# Fitting a nanobody to the strands and loops of a CoA pyrophosphatase

This site on a CoA pyrophosphatase from Nitrososphaerota poses a problem of mixed chemistry. Isoleucines, prolines and methionines lie among charged side chains and exposed backbone, and a binder has to find room for itself among all of them. Here the binder is a nanobody, followed through a ranked series of variants.

Target sequence: MEVDFIRDSLACPLDPVLDEPGWRPAAVLLLICGRIPHVIMTEKPQHMRVHAGEISFPGGKPESVDADLCETALREAREEIGYGADRRSVVGQLGAVHTMNSRFTILPFVAVQERIPSMRANAEVDAILCIPLEPLLKTLAADTRRGKGMFTLQYMNKTIWGASARILEQVSSRLAGHRAGMR

Starting nanobody: EVQLVESGGGVVQPGGSLRLSCAASGFTSKYSIDYWYRQAAGIERELIAAIQSGVPLYYVDSVKGRFTISRDNSENTMYLQMNSLRAEDTGLYYCARLLLGRGGGLVDGEDIWGQGTLVTVSS

Co-folded model of the target and the binder:
């Protein structure tokens, strides 16, 4: 699996807005990088009151300075992991995912590059995880505990679940669909 | 500068075993991800196994139960134990390494590749 194949599979026009009454908007950035492709994720500190140790993507709520949710994703990635790319680095977006407990609609944006950038975690991030993409996606499984349309993935001794797992399922589907279309 | 050198390839009969080694020279880190790839003639390179921090992450389906990736606790040498070899396992086997920052917090650099070791399975 090569970075150009991933870029082509995930490239699409951006539609970086959400309008869903009753839901709070958020954006995340999927950074896929390296000649051997890796996805960049974050681990929250164990001492956090909520989401301790959770593995997720850089991201957060829009702020007044953000022109749209793509800018939200880029700003949050810069703040949380020191990834300072501009909007031209974003090749596409995935389908929004909903968090039932917190009532967020999360719009994922995708950046793909050949070189793994230098990054540094801020106080909200205990570790930046550089996870080999193909091995990770091979662990995708249904999350029967949490219900229909929910997924898990495994990385080392940790489980990725919830919104992050649903986002990674979309990546898996896009890659599989693109590979089938090339035949 | 880090260099990877594979060894242990050779000619073996079907059903036989080989153990490949990948020795790292230069700077080494316990924070790395290690890979084995293989390439048969006329085919794209295929990822066959991966390991991180002593924990195998991946085996391609065609080698599950037959191949075992491992890493020496000294962190200088990675292995691929290949059992029950088949003609389809013939190819050039490469190791690769991605060095990670301490604790996963800093990542800087590119993947490093070995030059490959030839495995031939023939009756």
């Amino acid at each position: 699996m090569e970075v150009d194949f991933i870029r082509d599979s995930l490239a699409c026009p951006l539609d970086p807005v959400l309008d869903e009454p009753g839901w709070r908007p958020a954006a995340v950035l999927l950074l896929i990088c390296g000649r051997i492709p890796h996805v960049i994720m974050t681990e929250k500190p164990q001492h956090m009151r909520v989401h301790a140790g959770e593995i997720s993507f850089p991201g957060g709520k829009p702020e007044s300075v953000d022109a749209d949710l793509c800018e939200t994703a880029l700003r949050e990635a810069r703040e949380e992991i020191g990834y300072g790319a501009d909007r031209r680095s974003v090749v596409g977006q995935l389908g929004a995912v909903h968090t039932m407990n917190s009532r967020f609609t999360i719009l994922p944006f995708v950046a793909v590059q050949e070189r793994i950038p230098s990054m540094r975690a801020n106080a909200e991030v205990d570790a930046i995880l550089c996870i080999p993409l193909e091995p990770l996606l091979k662990t995708l499984a249904a999350d029967t505990r949490r219900g229909k349309g929910m997924f898990t993935l495994q990385y080392m001794n940790k489980t990725i679940w919830g919104a992050s797992a649903r986002i990674l399922e979309q990546v898996s589907s896009r890659l599989a669909g693109h590979r089938a279309g090339m035949r | 500068e880090v260099q990877l050198v594979e060894s242990g390839g050779g000619v073996v009969q079907p059903g036989g075993s080989l153990r490949l080694s990948c020795a790292a020279s230069g700077f080494t880190s316990k924070y790395s991800i290690d890979y084995w790839y293989r390439q048969a003639a006329g085919i794209e390179r295929e990822l066959i196994a991966a390991i991180q921090s002593g924990v195998p992450l991946y085996y391609v389906d065609s080698v599950k139960g037959r191949f075992t990736i491992s890493r020496d606790n000294s962190e200088n040498t990675m292995y691929l134990q290949m059992n029950s070899l088949r003609a389809e396992d013939t190819g050039l086997y490469y190791c690769a390494r991605l060095l990670l920052g301490r604790g996963g917090g800093l990542v800087d650099g590119e993947d490093i590749w070995g030059q490959g070791t030839l495995v031939t399975v023939s009756s």

All structures and changes in binding described here are computed, with none measured in a laboratory. Each design is made from the running best and compared with it. Residues are numbered sequentially along each chain, without an antibody numbering scheme, and every mutation is in the binder.

## CDR1, CDR3 and the target's strands

What happens when Y becomes I at position 35, in CDR1?

Result: The design ranks lower than the start. Y35 lies against the target's I36 and P132 and hydrogen-bonds to its H38, whereas the mutant cannot be placed reliably. Isoleucine probably falls short because it lacks both the broad ring and the hydroxyl.

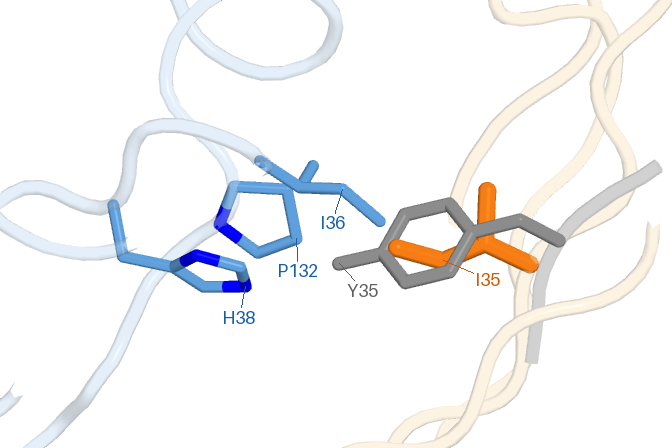
Y to I at position 35, with the old side chain gray, the new one orange, and target I36, H38 and P132 blue. These views use one predicted model apiece and draw its polar contacts as dashes; the text follows the consensus of the predictions, so the two can differ.

How does D to N at position 108, in CDR3, fare?

Result: It comes out ahead in the prediction and becomes the running best. Aspartate only grazes the target's S118, while asparagine settles against it, perhaps because a neutral amide is easier to shield from water. Nearby, binder G104 trades its backbone hydrogen bond with target I128 for one with R120. Binder L106 meets target S118, and binder V107 leaves target M119.

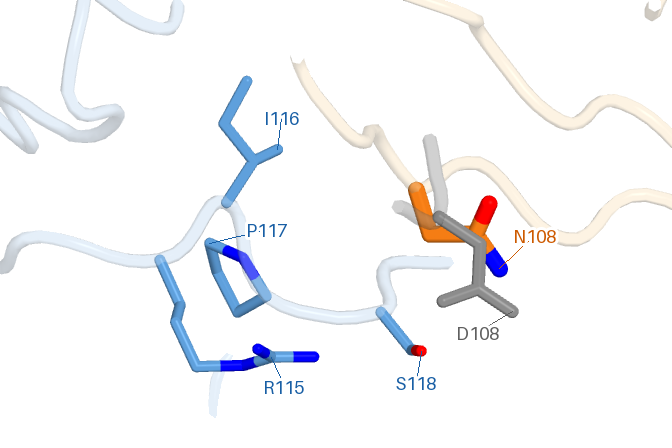
D to N at position 108, beside target P117 and S118.

What follows from I to M at position 33, in CDR1?

Result: The mutation is predicted to weaken binding. Either side chain touches the target's P132, but binder N108 loses its contact with target S118, and G104 its bond to target R120. Flexible methionine may support the interface less well than branched isoleucine, though the local contact does not explain the difference.

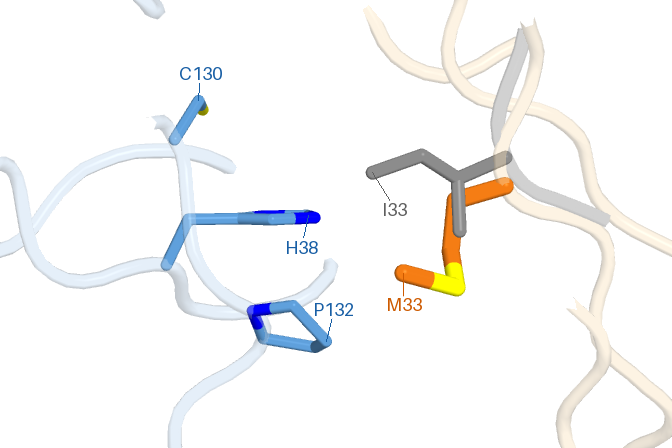
I to M at position 33, near target H38, C130 and P132.

What does L to N at position 98, in CDR3, do?

Result: This design comes out behind in the prediction. Leucine rests on the target's H38 and I116, while asparagine hardly reaches I116. The binder shifts, giving up contacts with target P132, P135 and K138. A polar amide seems poorly suited to the hydrocarbon surface of I116.

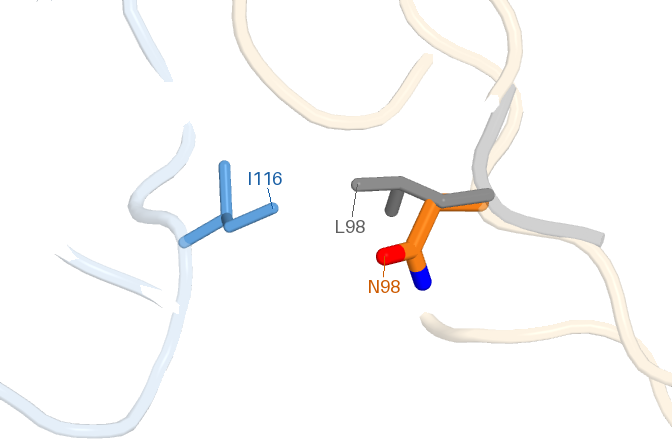
L to N at position 98 near target I116, with the old binder laid onto the new pose.

And L to G at position 100, further along CDR3?

Result: It ranks far lower. Leucine covers the target's C130, and with glycine the prediction finds no dependable arrangement. Removing the side chain likely costs a nonpolar contact and loosens the loop as well.

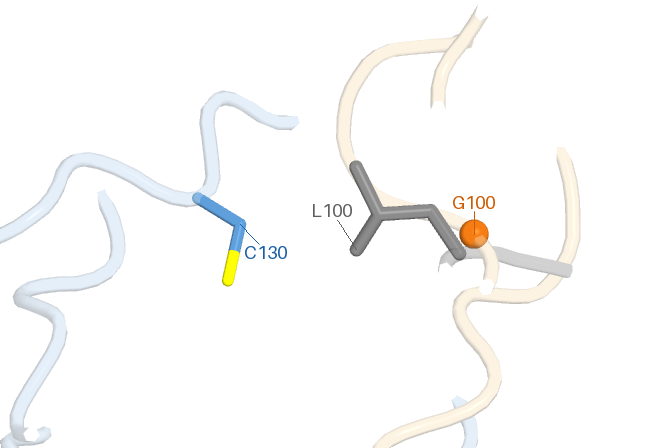
L to G at position 100, opposite target C130.

## CDR3 and the target's loops

What comes of pairing L to Y at position 106 with D to E at position 111, both in CDR3?

Result: The pair ranks far higher, and both mutations carry forward. Binder L106 touches target S118, whereas Y106 lies along target R120. D111 contacts only the target's R35, but the longer E111 also reaches G34 and I116 and hydrogen-bonds to the backbone of R35 and I36.

Binder G104 and G105 now form backbone hydrogen bonds with target I128 and A121, and V107 returns to target M119. The links from G104 to target R120 and from N108 to target S118 disappear. This design alone cannot divide the credit between its mutations.

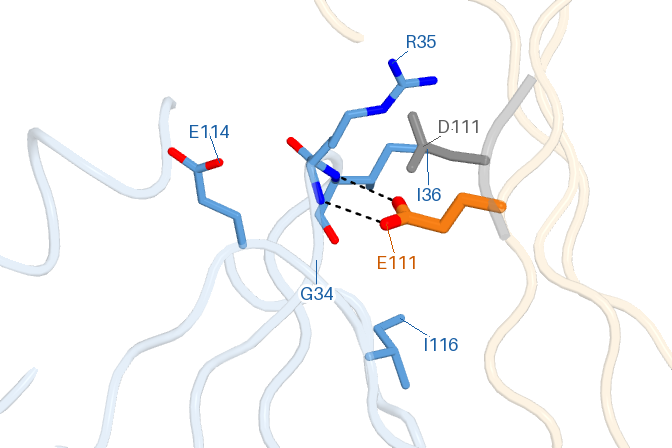
D to E at position 111, among target G34, R35, I36 and I116.

What if E goes back to D at position 111 while Y106 stays?

Result: The design falls far behind in the prediction. Aspartate keeps a contact with target R35 but loses the backbone hydrogen bonds and the contacts with G34 and I116. Binder V107 also parts from target C130. Since the charge is unchanged, reach is the likely issue, and glutamate appears to account for much of the preceding gain.

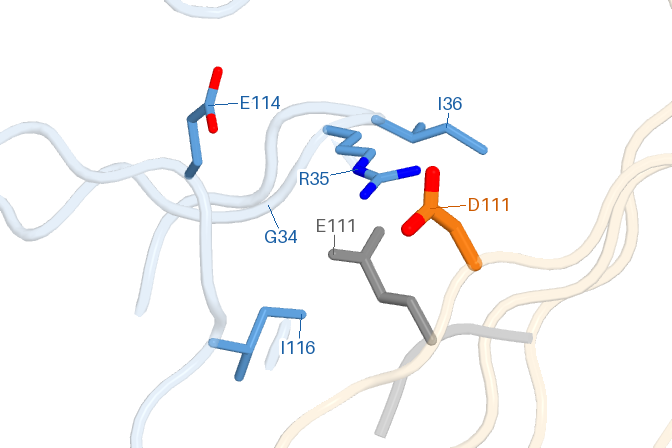
E to D at position 111, among target G34, R35, I36 and I116.

How does L to I at position 98 compare?

Result: The two rank about level, so leucine stays. Isoleucine touches the same target residues, H38 and I116, and binder Y106 adds a contact with target M119. This spot seems to tolerate a change of branching in a nonpolar side chain.

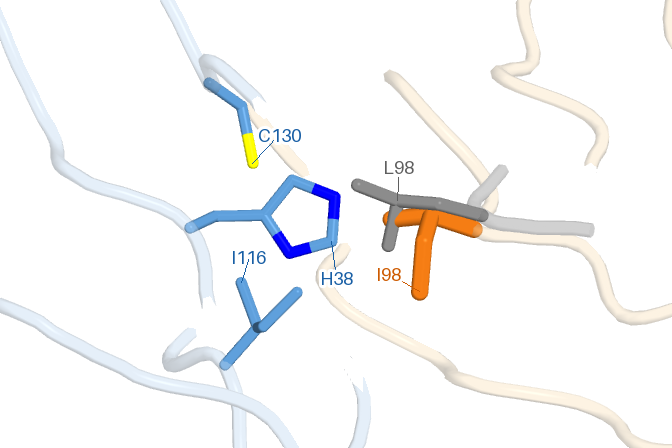
L to I at position 98, near target H38, I116 and C130.

What is the effect of G to F at position 104, in CDR3?

Result: Binding is predicted to weaken. Glycine's backbone hydrogen-bonds to that of target I128, while phenylalanine loses the bond and merely brushes target D126. Glycine can adopt backbone shapes that other residues resist, which may allow the close approach to this strand.

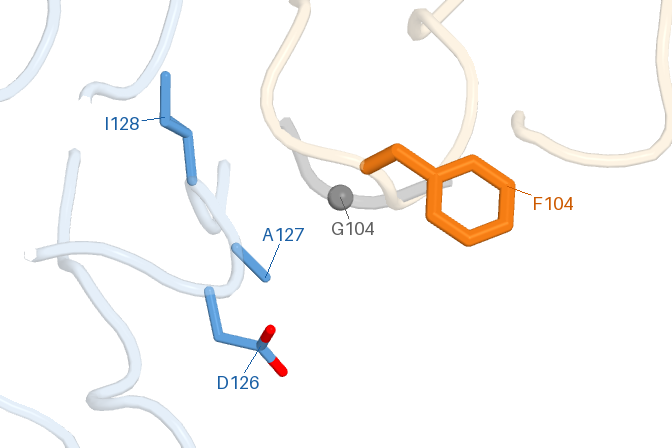
G to F at position 104, beside target D126, A127 and I128.

Where does E to W at position 111 land?

Result: It ranks far below the running best. Glutamate's fit against the target's G34, R35 and I36 gives way to a complex too uncertain to interpret. The bulky indole presumably cannot replace a carboxylate that accepts hydrogen bonds from backbone.

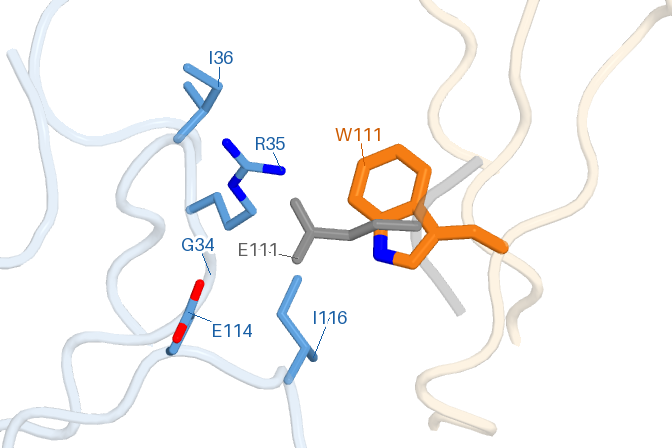
E to W at position 111, with target G34, R35, I36 and I116.

What about L to V at position 98?

Result: Valine is predicted to strengthen binding and joins the running best. It keeps the contact with target I116 and lets go of H38. Binder V107 loses target C130, and framework R45 comes close to the target's R35, which is also positive. These contacts do not explain the gain, though a smaller nonpolar residue may be easier to accommodate.

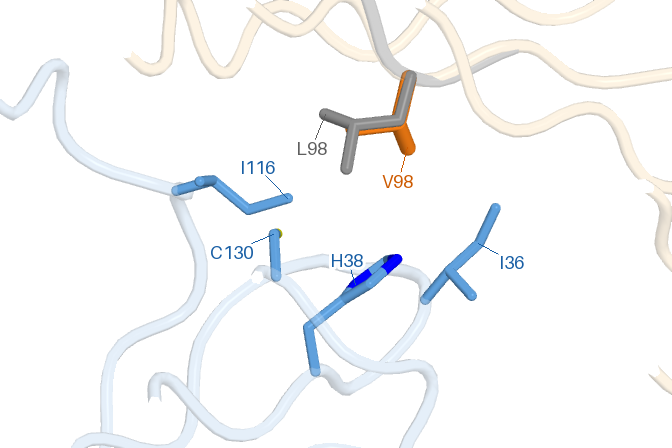
L to V at position 98, near target I36, H38 and I116.

## CDR2 and the flanks of CDR3

How does the design respond to Q to Y at position 52, in CDR2?

Result: It ranks lower. Both residues touch the target's M156, but only glutamine hydrogen-bonds to its Y155. The binder moves, gaining a salt bridge from D61 to target K138 and contacts from Y106 to target P117 and M119. Meanwhile binder L57, V98 and L100 come away from target P132, I116 and C130, respectively. The gains apparently fail to repay those losses.

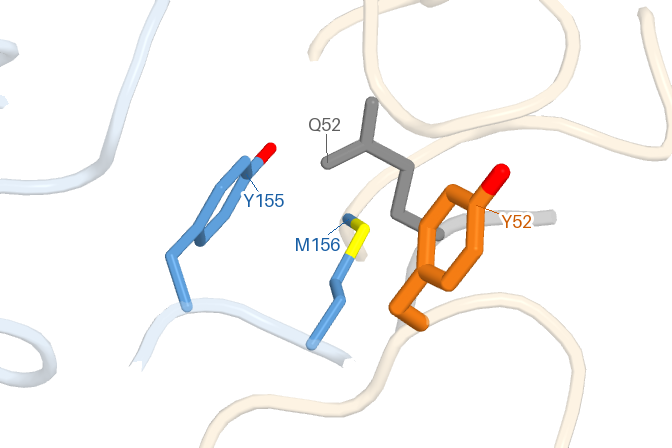
Q to Y at position 52, beside target Y155 and M156.

What happens with E to Q at position 111?

Result: The design comes out far behind in the prediction. Glutamine still touches target R35 and bonds to the backbone of R35 and I36, but it loses G34 and I116. It has glutamate's length without the negative charge that would complement R35. Taken with aspartate, this suggests that the position needs both reach and charge.

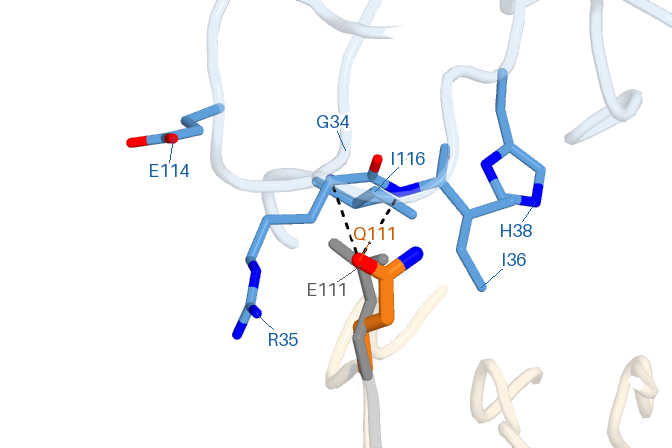
E to Q at position 111, among target G34, R35, I36 and I116.

How does V to Q at position 98 turn out?

Result: It is predicted to weaken binding greatly. Glutamine keeps valine's contact with target I116 and adds a hydrogen bond to its backbone, but the binder shifts. Despite new contacts with target R35, I36 and H38, binder I33 leaves target P132, and Y35 loses both its hold on target I36 and its bond to H38. As with asparagine, an amide here seems to unsettle the wider interface.

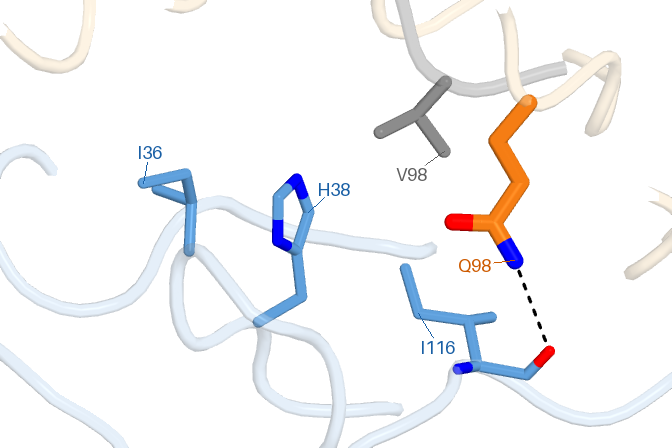
V to Q at position 98, near target I36, H38 and I116.

What does V to T at position 107, in CDR3, change?

Result: The design ranks lower. Threonine preserves the backbone hydrogen bond and contact with target M119 but loses I128. Binder V98 moves from target I116 to H38, and E111 also leaves I116. The two side chains are similar in shape, so replacing a methyl with a hydroxyl among nonpolar neighbors is the probable cost.

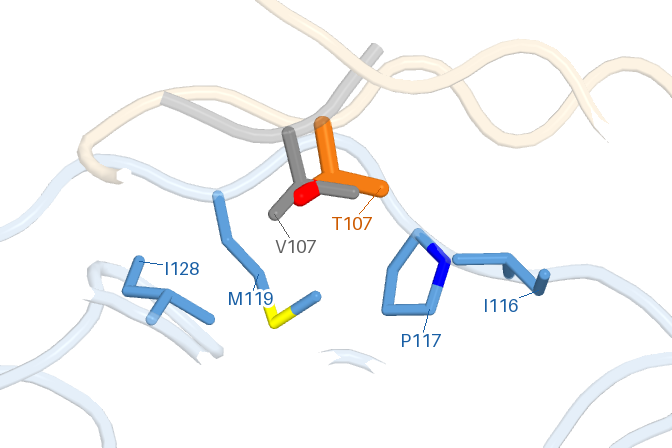
V to T at position 107, with target I116, M119 and I128.

What results from Q to L at position 52 together with E to R at position 111?

Result: The combination ranks far lower, and the binder has no trustworthy placement. Leucine cannot make glutamine's hydrogen bond to target Y155, and arginine would put a positive charge where glutamate meets target R35. Either mutation could contribute, and neither is tested alone.

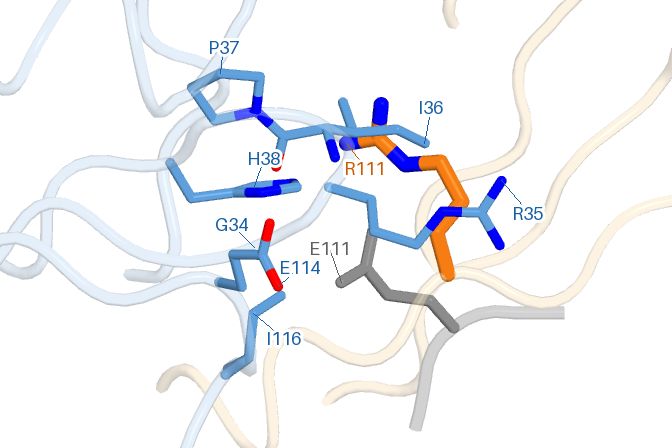
E to R at position 111 near target G34, R35 and I36, with the variant laid onto the earlier design's pose.

## The whole interface

The best design overall carries L to V at position 98, L to Y at position 106, D to N at position 108 and D to E at position 111. It ranks far higher than the start, and its interface is predicted with confidence.

Final nanobody: EVQLVESGGGVVQPGGSLRLSCAASGFTSKYSIDYWYRQAAGIERELIAAIQSGVPLYYVDSVKGRFTISRDNSENTMYLQMNSLRAEDTGLYYCARVLLGRGGGYVNGEEIWGQGTLVTVSS

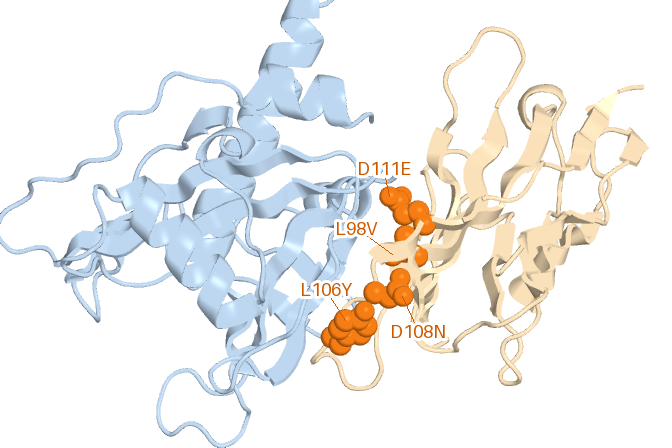
The final complex, with the target pale blue, the binder pale orange and the side chains that differ from the start as orange spheres.

The predictions most clearly favor glutamate at binder position 111, where it reaches the backbone of target R35 and I36 and brings a negative charge to the arginine. They also favor nonpolar cover: V98 on target I116, L100 on C130, V107 on M119 and I128, and I33 on P132. Binder Y35 and Q52 supply hydrogen bonds to target H38 and Y155, while G104 pairs with the backbone of target I128. Neutral asparagine is preferred to aspartate at position 108. Y106 lies on target R120, though its separate value remains uncertain.

The changes to avoid, by these predictions, are a shorter, uncharged or bulky residue at binder position 111, polar side chains at 98 or 107, and a large ring at 52 or 104. Stripping the side chain from 100, or swapping Y35 for isoleucine or I33 for methionine, is also disfavored. An added hydrogen bond or salt bridge is not expected to help if the binder must give up its nonpolar contacts to make it.